The target is a DNA-binding protein from Archaea.

Target sequence: MLMRQILIPEARQRIENIRMVKPDFAERVEITLIQMFQSGQLKGATPLTDEQLKQILQRMQGKKPDFRIRRAGFDE

Starting nanobody (VHH), numbered sequentially along the chain: QVQLVESGGGLVQPGGRLRLSCAASGFTFSNYVMQWYRQSPGTERELVAAIDNDGSITDYGDSVKGRFTISRDNAKTTVYLEMNSLKPEDTATYYCSARIQSLRYWGRGTQVTVSS

Predicted starting complex, target first:
């Protein structure tokens, strides 16, 4: 329902593919997107493109940047 | 016509390794999730591993997690299963599978036998 307002068709298909692989993760993604949408964080950006969705997915998977983490104040 | 052709099975000793391949044709491979299933005689097929269409999301059955790795090469329309630290319990026919437009397709399977 809300997914059609939040995601373009290509991005919605990506969610369905993820559901086939990792259903619990797909659910967390949907919940996260709904929360972002309802809080206004996506204002002016919806419906999200597939590329924008991929960026959100990378952050949710906990992938770290490719650069060195500074010792002070980063992974506290 | 959708075709899925597995290869790379065989007889190995416990602790051994094998790499399975599944050559796919007859559909736009890069649009679809690919899965490996396995089946031992007298049991239902069980999901072993799954990979999304660009390879970024994978998951594994609990009994193979940490030992098996699924990957894909969309340019070669091939999905792989690297199997390490093989155990007798991994003995099964391994099937490549894809769900395309609500229909599930299966390859013929390749036999993996782990025995000393």
């Amino acid at each position: 329902m809300l997914m059609r307002q939040i995601l373009i068709p290509e991005a919605r298909q990506r969610i369905e593919n993820i559901r086939m692989v990792k259903p619990d993760f797909a659910e967390r993604v949907e919940i996260t997107l709904i929360q972002m949408f309802q809080s206004g964080q996506l204002k002016g950006a919806t419906p999200l493109t597939d590329e924008q969705l991929k960026q959100i997915l990378q952050r949710m998977q906990g992938k770290k940047p490719d650069f060195r983490i500074r010792r002070a104040g980063f992974d506290e | 016509q959708v075709q899925l052709v597995e290869s790379g099975g065989g007889l190995v000793q416990p602790g051994g390794r094998l790499r399975l391949s599944c050559a796919a044709s007859g559909f736009t491979f890069s649009n679809y999730v690919m899965q490996w299933y396995r089946q031992s005689p007298g049991t239902e097929r069980e999901l072993v591993a799954a990979i999304d269409n660009d390879g970024s999301i994978t998951d594994y059955g609990d009994s193979v997690k940490g030992r098996f790795t699924i990957s894909r090469d969309n340019a070669k329309t091939t999905v792989y299963l690297e199997m390490n630290s093989l155990k007798p319990e991994d003995t099964a026919t391994y099937y490549c599978s894809a769900r395309i437009q609500s229909l599930r397709y299966w390859g013929r399977g390749t036999q993996v036998t782990v025995s000393s």

Every structure and effect described here rests on a computer prediction of the interface, not on measurement.

## Candidate 1: positions 52 and 99

The binder gets leucine in place of Asp52 in CDR2 and leucine in place of Arg99 in CDR3, and the pair is computed to be favorable. Asp52 only grazes target Arg14, Ile18 and Val21, whereas Leu52 packs against Asn17, Ile18 and Val21. Leu99 rests on target Met20, as the arginine does, and binder Ile57 loses its packing with Val21.

Both leucines plausibly suit this largely nonpolar stretch of helix better than charged side chains, though their contributions can't be separated. This becomes the running best.

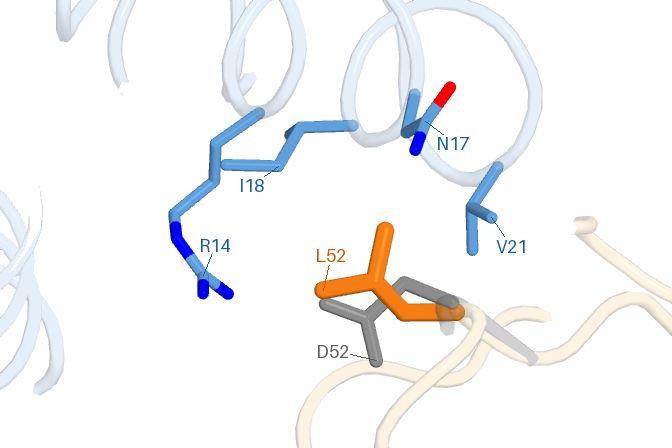
Leucine (orange) in place of Asp52 (gray), with target Arg14, Asn17, Ile18 and Val21 in blue. These views use one predicted model apiece and draw its polar contacts as dashes; the text counts only contacts that most of the models share.

## Candidate 2: position 52

Asparagine in place of the binder's Leu52 is computed to be strongly unfavorable. Leucine lies against target Asn17, Ile18 and Val21, but with asparagine the binder can't be placed reliably. The two side chains are similar in size, which suggests that nonpolar character is what counts here. Leu52 stays.

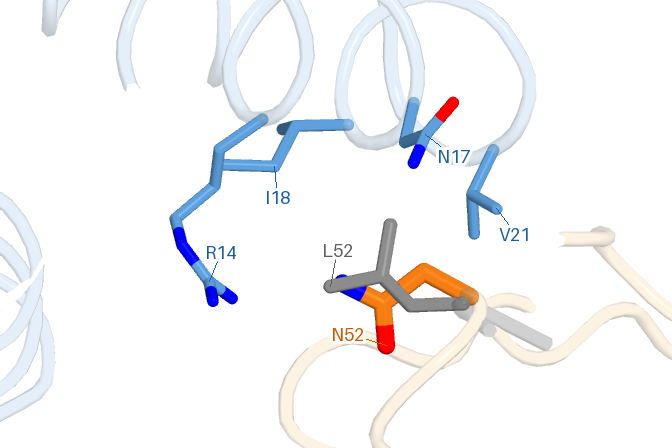
Asparagine in place of Leu52, with target Arg14, Asn17, Ile18 and Val21.

## Candidate 3: position 28

In CDR1, serine in place of Thr28 is computed to be about neutral. Neither residue keeps a consistent contact with the target, so the missing methyl group probably has little to affect. The running best retains threonine.

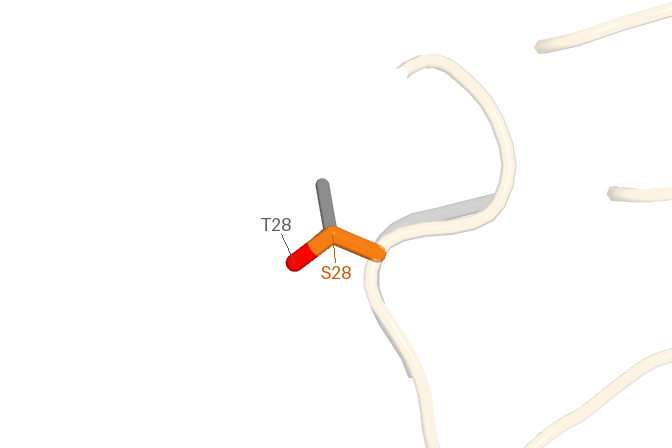
Serine in place of Thr28, with no target residue near enough to draw.

## Candidate 4: positions 52 and 103

Aspartate in place of Leu52, together with proline in place of Leu103 in CDR3, is computed to be highly unfavorable. No dependable binding arrangement emerges. Returning a charge to the spot beside target Ile18 and Val21 is a likely cost. Binder Leu103 has no stable target contact, but proline could distort its loop, so either change may contribute. Neither is kept.

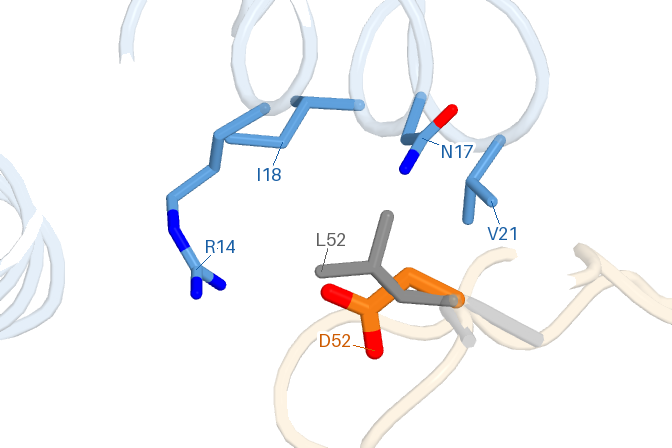
Aspartate in place of Leu52, with target Arg14, Asn17, Ile18 and Val21.

## Candidate 5: position 59

With tryptophan in place of Asp59 in CDR2, the computed effect is strongly unfavorable. The aspartate sits against target Val21 and Lys22, while the variant has no trustworthy docked position. The indole ring may be too large, and losing a negative charge near the lysine may also hurt. Asp59 remains.

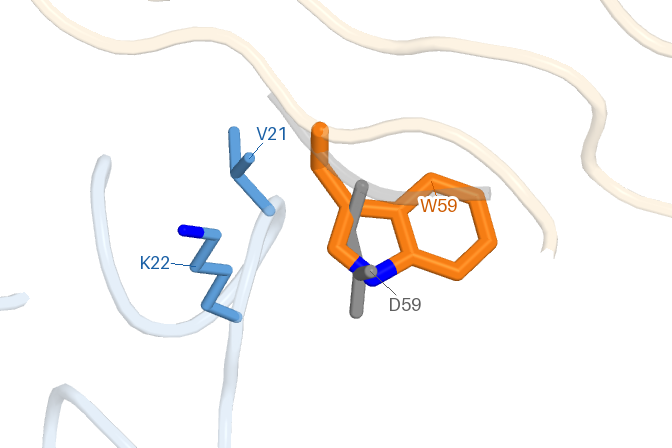
Tryptophan in place of Asp59, with target Val21 and Lys22.

## Candidate 6: positions 50 and 58

Two CDR2 changes, leucine in place of Ala50 and asparagine in place of Thr58, are computed to be very unfavorable and are dropped. Ala50 packs against target Val21, and Thr58 just brushes Val21 and Lys22. The new complex is too uncertain to read. Since a methyl group already reaches Val21, leucine may crowd it, but the asparagine could share the blame.

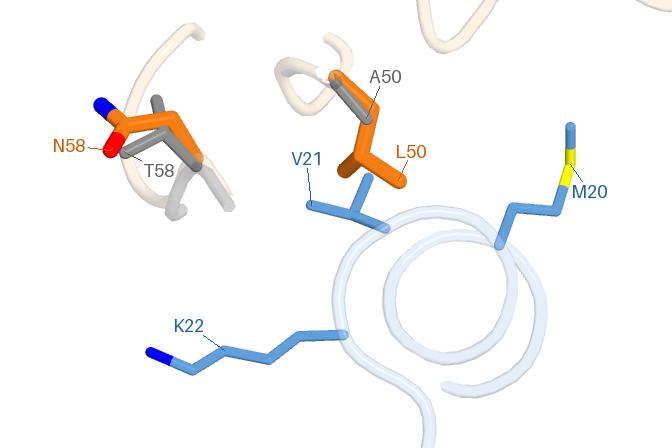
Leucine in place of Ala50 and asparagine in place of Thr58, overlaid on the earlier pose with target Met20, Val21 and Lys22.

## Candidate 7: positions 33 and 59

This binder carries glutamine in place of Val33 in CDR1 and histidine in place of Asp59, a combination computed to be strongly unfavorable. Val33 nestles against target Asn17, Met20 and Val21, and Asp59 against Val21 and Lys22. The variant finds no convincing fit, perhaps because both replacements are bulkier and glutamine brings polarity to a nonpolar patch. The running best stands.

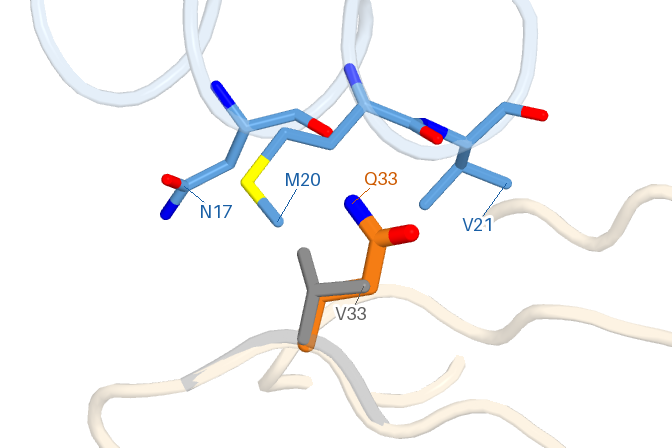
Glutamine in place of Val33, overlaid on the earlier pose with target Asn17, Met20 and Val21.

## Candidate 8: position 100

Threonine in place of Ile100 in CDR3 is computed to be strongly favorable. Isoleucine makes no lasting target contact, and threonine only skims target Met20. The larger difference is next door, where binder Gln101 gains a hydrogen bond to target Gln13 and packing against Glu16.

The benefit therefore looks indirect: a smaller, more polar residue may let the loop settle with Gln101 against the helix. Thr100 joins Leu52 and Leu99 in the running best.

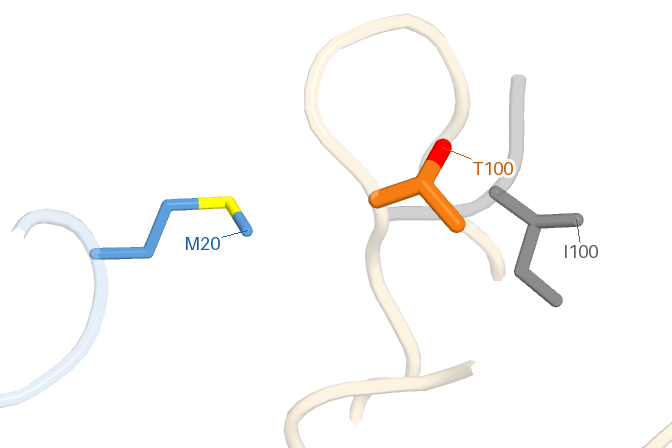
Threonine in place of Ile100, with the old binder overlaid on the new pose beside target Met20.

## Candidate 9: position 101

Putting phenylalanine in place of the binder's Gln101 is computed to be highly unfavorable. Glutamine hydrogen-bonds to target Gln13 and lies against Glu16 and Met20, while phenylalanine makes only glancing contact with Gln13 and Met20. The ring can't reproduce the amide's hydrogen bond and apparently finds no packing to compensate. Gln101 is retained.

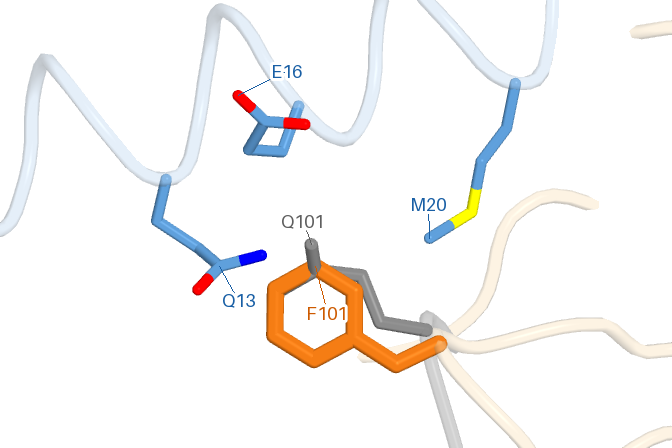
Phenylalanine in place of Gln101, with target Gln13, Glu16 and Met20.

## Candidate 10: position 51

The computed effect of valine in place of Ile51 in CDR2 is essentially neutral. Both are branched, nonpolar residues that scarcely reach target Val21, so trimming one carbon seems to matter little. The running best keeps Ile51.

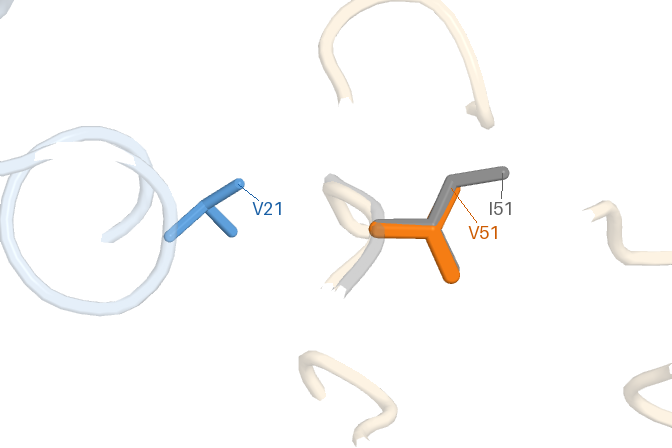
Valine in place of Ile51, with target Val21.

## Candidate 11: position 100

Tyrosine in place of the binder's Thr100 is computed to be unfavorable. Threonine's light touch on target Met20 gives way to tyrosine packing against Gln13, and binder Gln35 gains a hydrogen bond to the Met20 backbone. However, binder Gln101 loses its packing against target Glu16.

That contact is also missing with isoleucine at 100, which suggests that larger residues here keep Gln101 from seating fully. Thr100 stays.

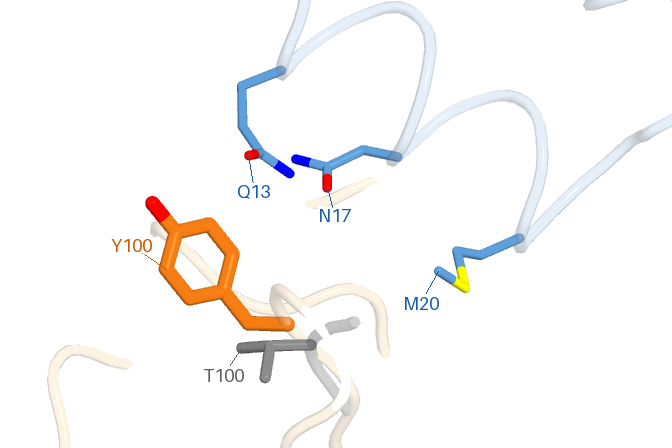
Tyrosine in place of Thr100, with target Gln13, Asn17 and Met20.

## Candidate 12: positions 56 and 57

CDR2 takes histidine in place of Ser56 and phenylalanine in place of Ile57, and the result is computed to be strongly unfavorable. Position 56 goes from grazing target Gln61 to packing against Lys54. Position 57 keeps target Ile18 and Phe25 but trades Lys22 for Gln61, and binder Asp59 gains a salt bridge to Lys22.

Meanwhile, binder Val33 and Leu52 lose their packing with target Val21, Gln101 loses its hydrogen bond to target Gln13, and binder Asp54 comes near the like-charged target Asp50. The added bulk seems to gain contacts at the edge at the expense of the center. Both changes are discarded.

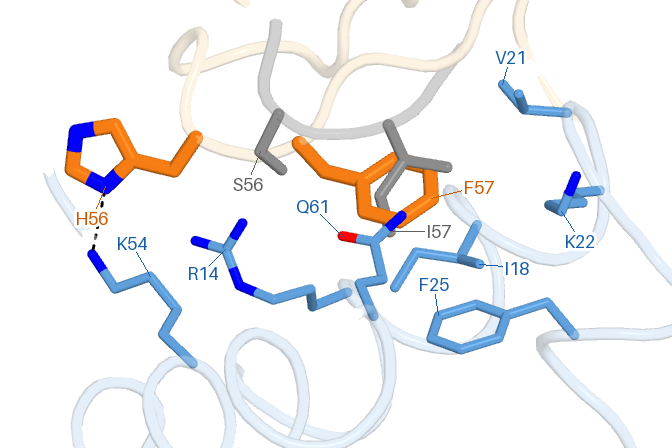
Histidine in place of Ser56 and phenylalanine in place of Ile57, with target residues including Ile18, Lys22, Phe25, Lys54 and Gln61.

## Candidate 13: positions 33 and 58

A binder with proline in place of Val33 and serine in place of Thr58 is computed to be very unfavorable. Proline still packs against target Asn17, Met20 and Val21, and serine still brushes Val21 and Lys22. Yet the binder shifts, and its Gln101 loses both the hydrogen bond to target Gln13 and the packing against Glu16. Proline's rigid backbone is a plausible cause, though it isn't tested alone. Neither change carries forward.

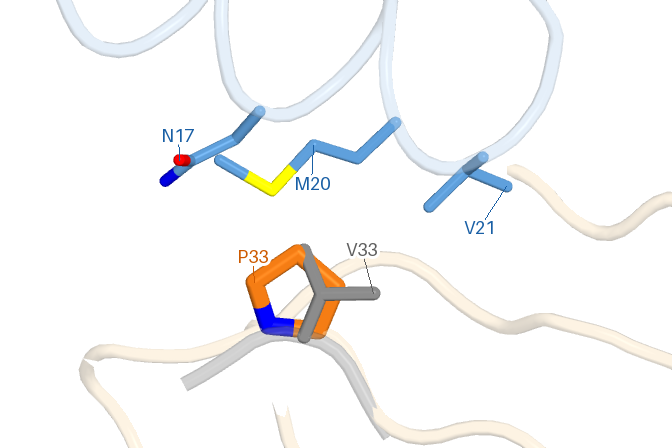
Proline in place of Val33, with target Asn17, Met20 and Val21.

## Candidate 14: position 54

Asparagine in place of Asp54 in CDR2 is computed to be strongly unfavorable. Aspartate forms a salt bridge with target Arg14, whereas asparagine makes only faint contact with Arg14 and Lys54. Because the shape is nearly unchanged, the lost charge is the likely reason. Asp54 is kept.

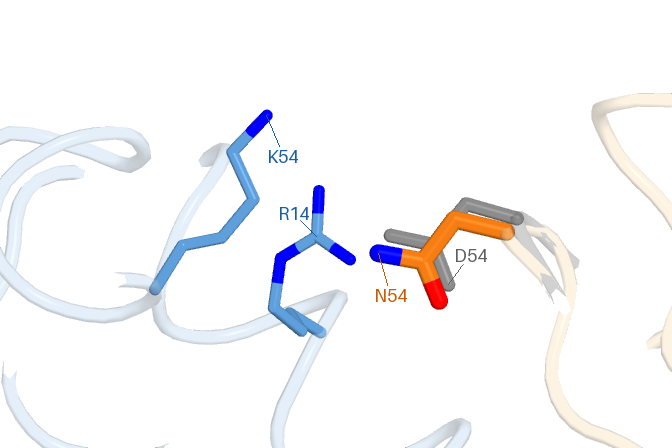
Asparagine in place of Asp54, with target Arg14 and Lys54.

## Candidate 15: positions 51 and 58

Together, leucine in place of Ile51 and arginine in place of Thr58 are computed to be highly unfavorable. Before and after, binder position 51 only skims target Val21, and position 58 only skims Val21 and Lys22. The contacts don't explain this result, and the running best is unchanged.

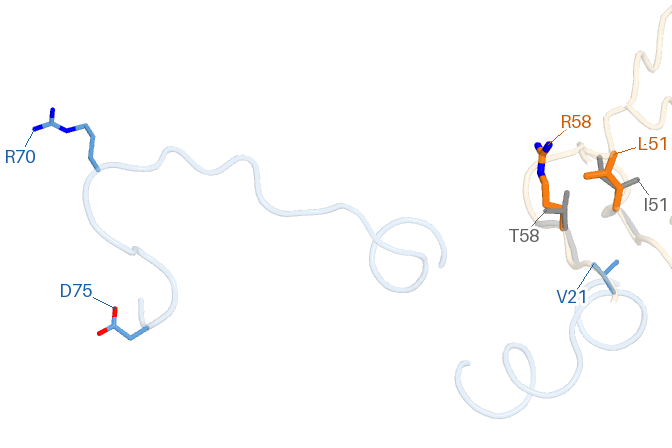
Leucine in place of Ile51 and arginine in place of Thr58, with target Val21, Arg70 and Asp75.

## Candidate 16: positions 58 and 101

Here the binder has isoleucine in place of Thr58 and lysine in place of Gln101, which is computed to be unfavorable. Position 58 keeps its marginal contact with target Val21 and Lys22. Lysine merely grazes target Met20, giving up glutamine's hydrogen bond to Gln13 and its packing against Glu16 and Met20, and forms no salt bridge with Glu16. Those losses probably matter, although isoleucine may contribute too. Neither change is adopted.

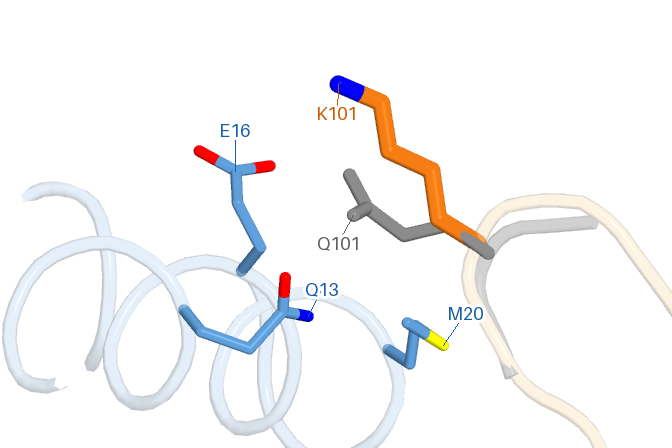
Lysine in place of Gln101, with target Gln13, Glu16 and Met20.

## Candidate 17: positions 56 and 57

Glycine in place of Ser56, paired with aspartate in place of Ile57, is computed to be strongly unfavorable. Binder Ser56 hardly reaches target Gln61, while Ile57 lies against target Ile18, Lys22 and Phe25. The variant yields no reliable complex. A carboxylate probably suits that nonpolar surface poorly, and glycine may also loosen the loop. Both are left out.

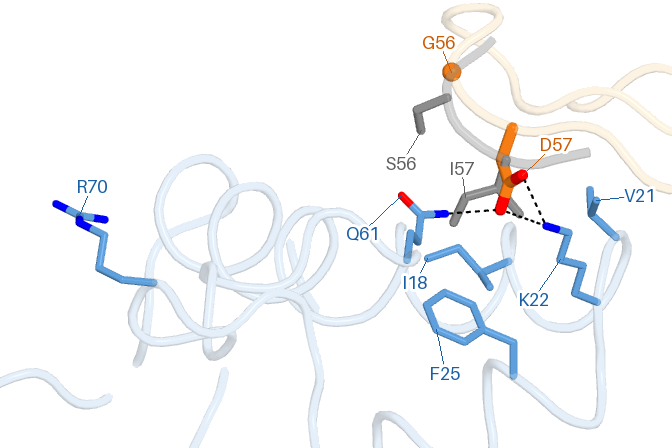
Glycine in place of Ser56 and aspartate in place of Ile57, with target residues including Ile18, Lys22, Phe25 and Gln61.

## The overall best and what the predictions favor

The overall best is candidate 8, carrying Leu52, Leu99 and Thr100. It is computed to be far more favorable than the start, with moderate confidence in its predicted interface.

Final sequence: QVQLVESGGGLVQPGGRLRLSCAASGFTFSNYVMQWYRQSPGTERELVAAILNDGSITDYGDSVKGRFTISRDNAKTTVYLEMNSLKPEDTATYYCSALTQSLRYWGRGTQVTVSS

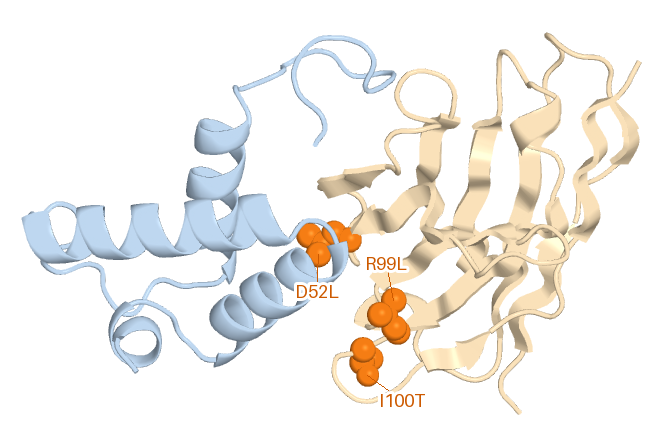
The final complex, with the target pale blue, the binder pale orange and the side chains that differ from the start as orange spheres.

The predictions favor compact nonpolar side chains over the target patch formed by Ile18, Met20, Val21 and Phe25. The binder covers it with Val33, Ala50, Leu52, Ile57 and Leu99, and the evidence for nonpolar character is clearest at position 52.

Around that patch, they favor specific polar partners: a negative charge at binder position 54 for target Arg14, and glutamine at 101 for target Gln13 and Glu16, apparently helped by a small neighbor such as Thr100. Binder Asn53 also hydrogen-bonds to target Asn17, though it is never varied, and Asp59 fits against target Val21 and Lys22.

Single changes argue against a polar residue at binder position 52, a neutral one at 54, and aromatic rings at 59, 100 or 101. Paired changes suggest, less firmly, avoiding extra bulk at 50, 56 and 57, a charge at 57, and glutamine or proline at 33. New contacts at the rim are not predicted to help when they come at the cost of those made by Gln101 or the packing around target Val21.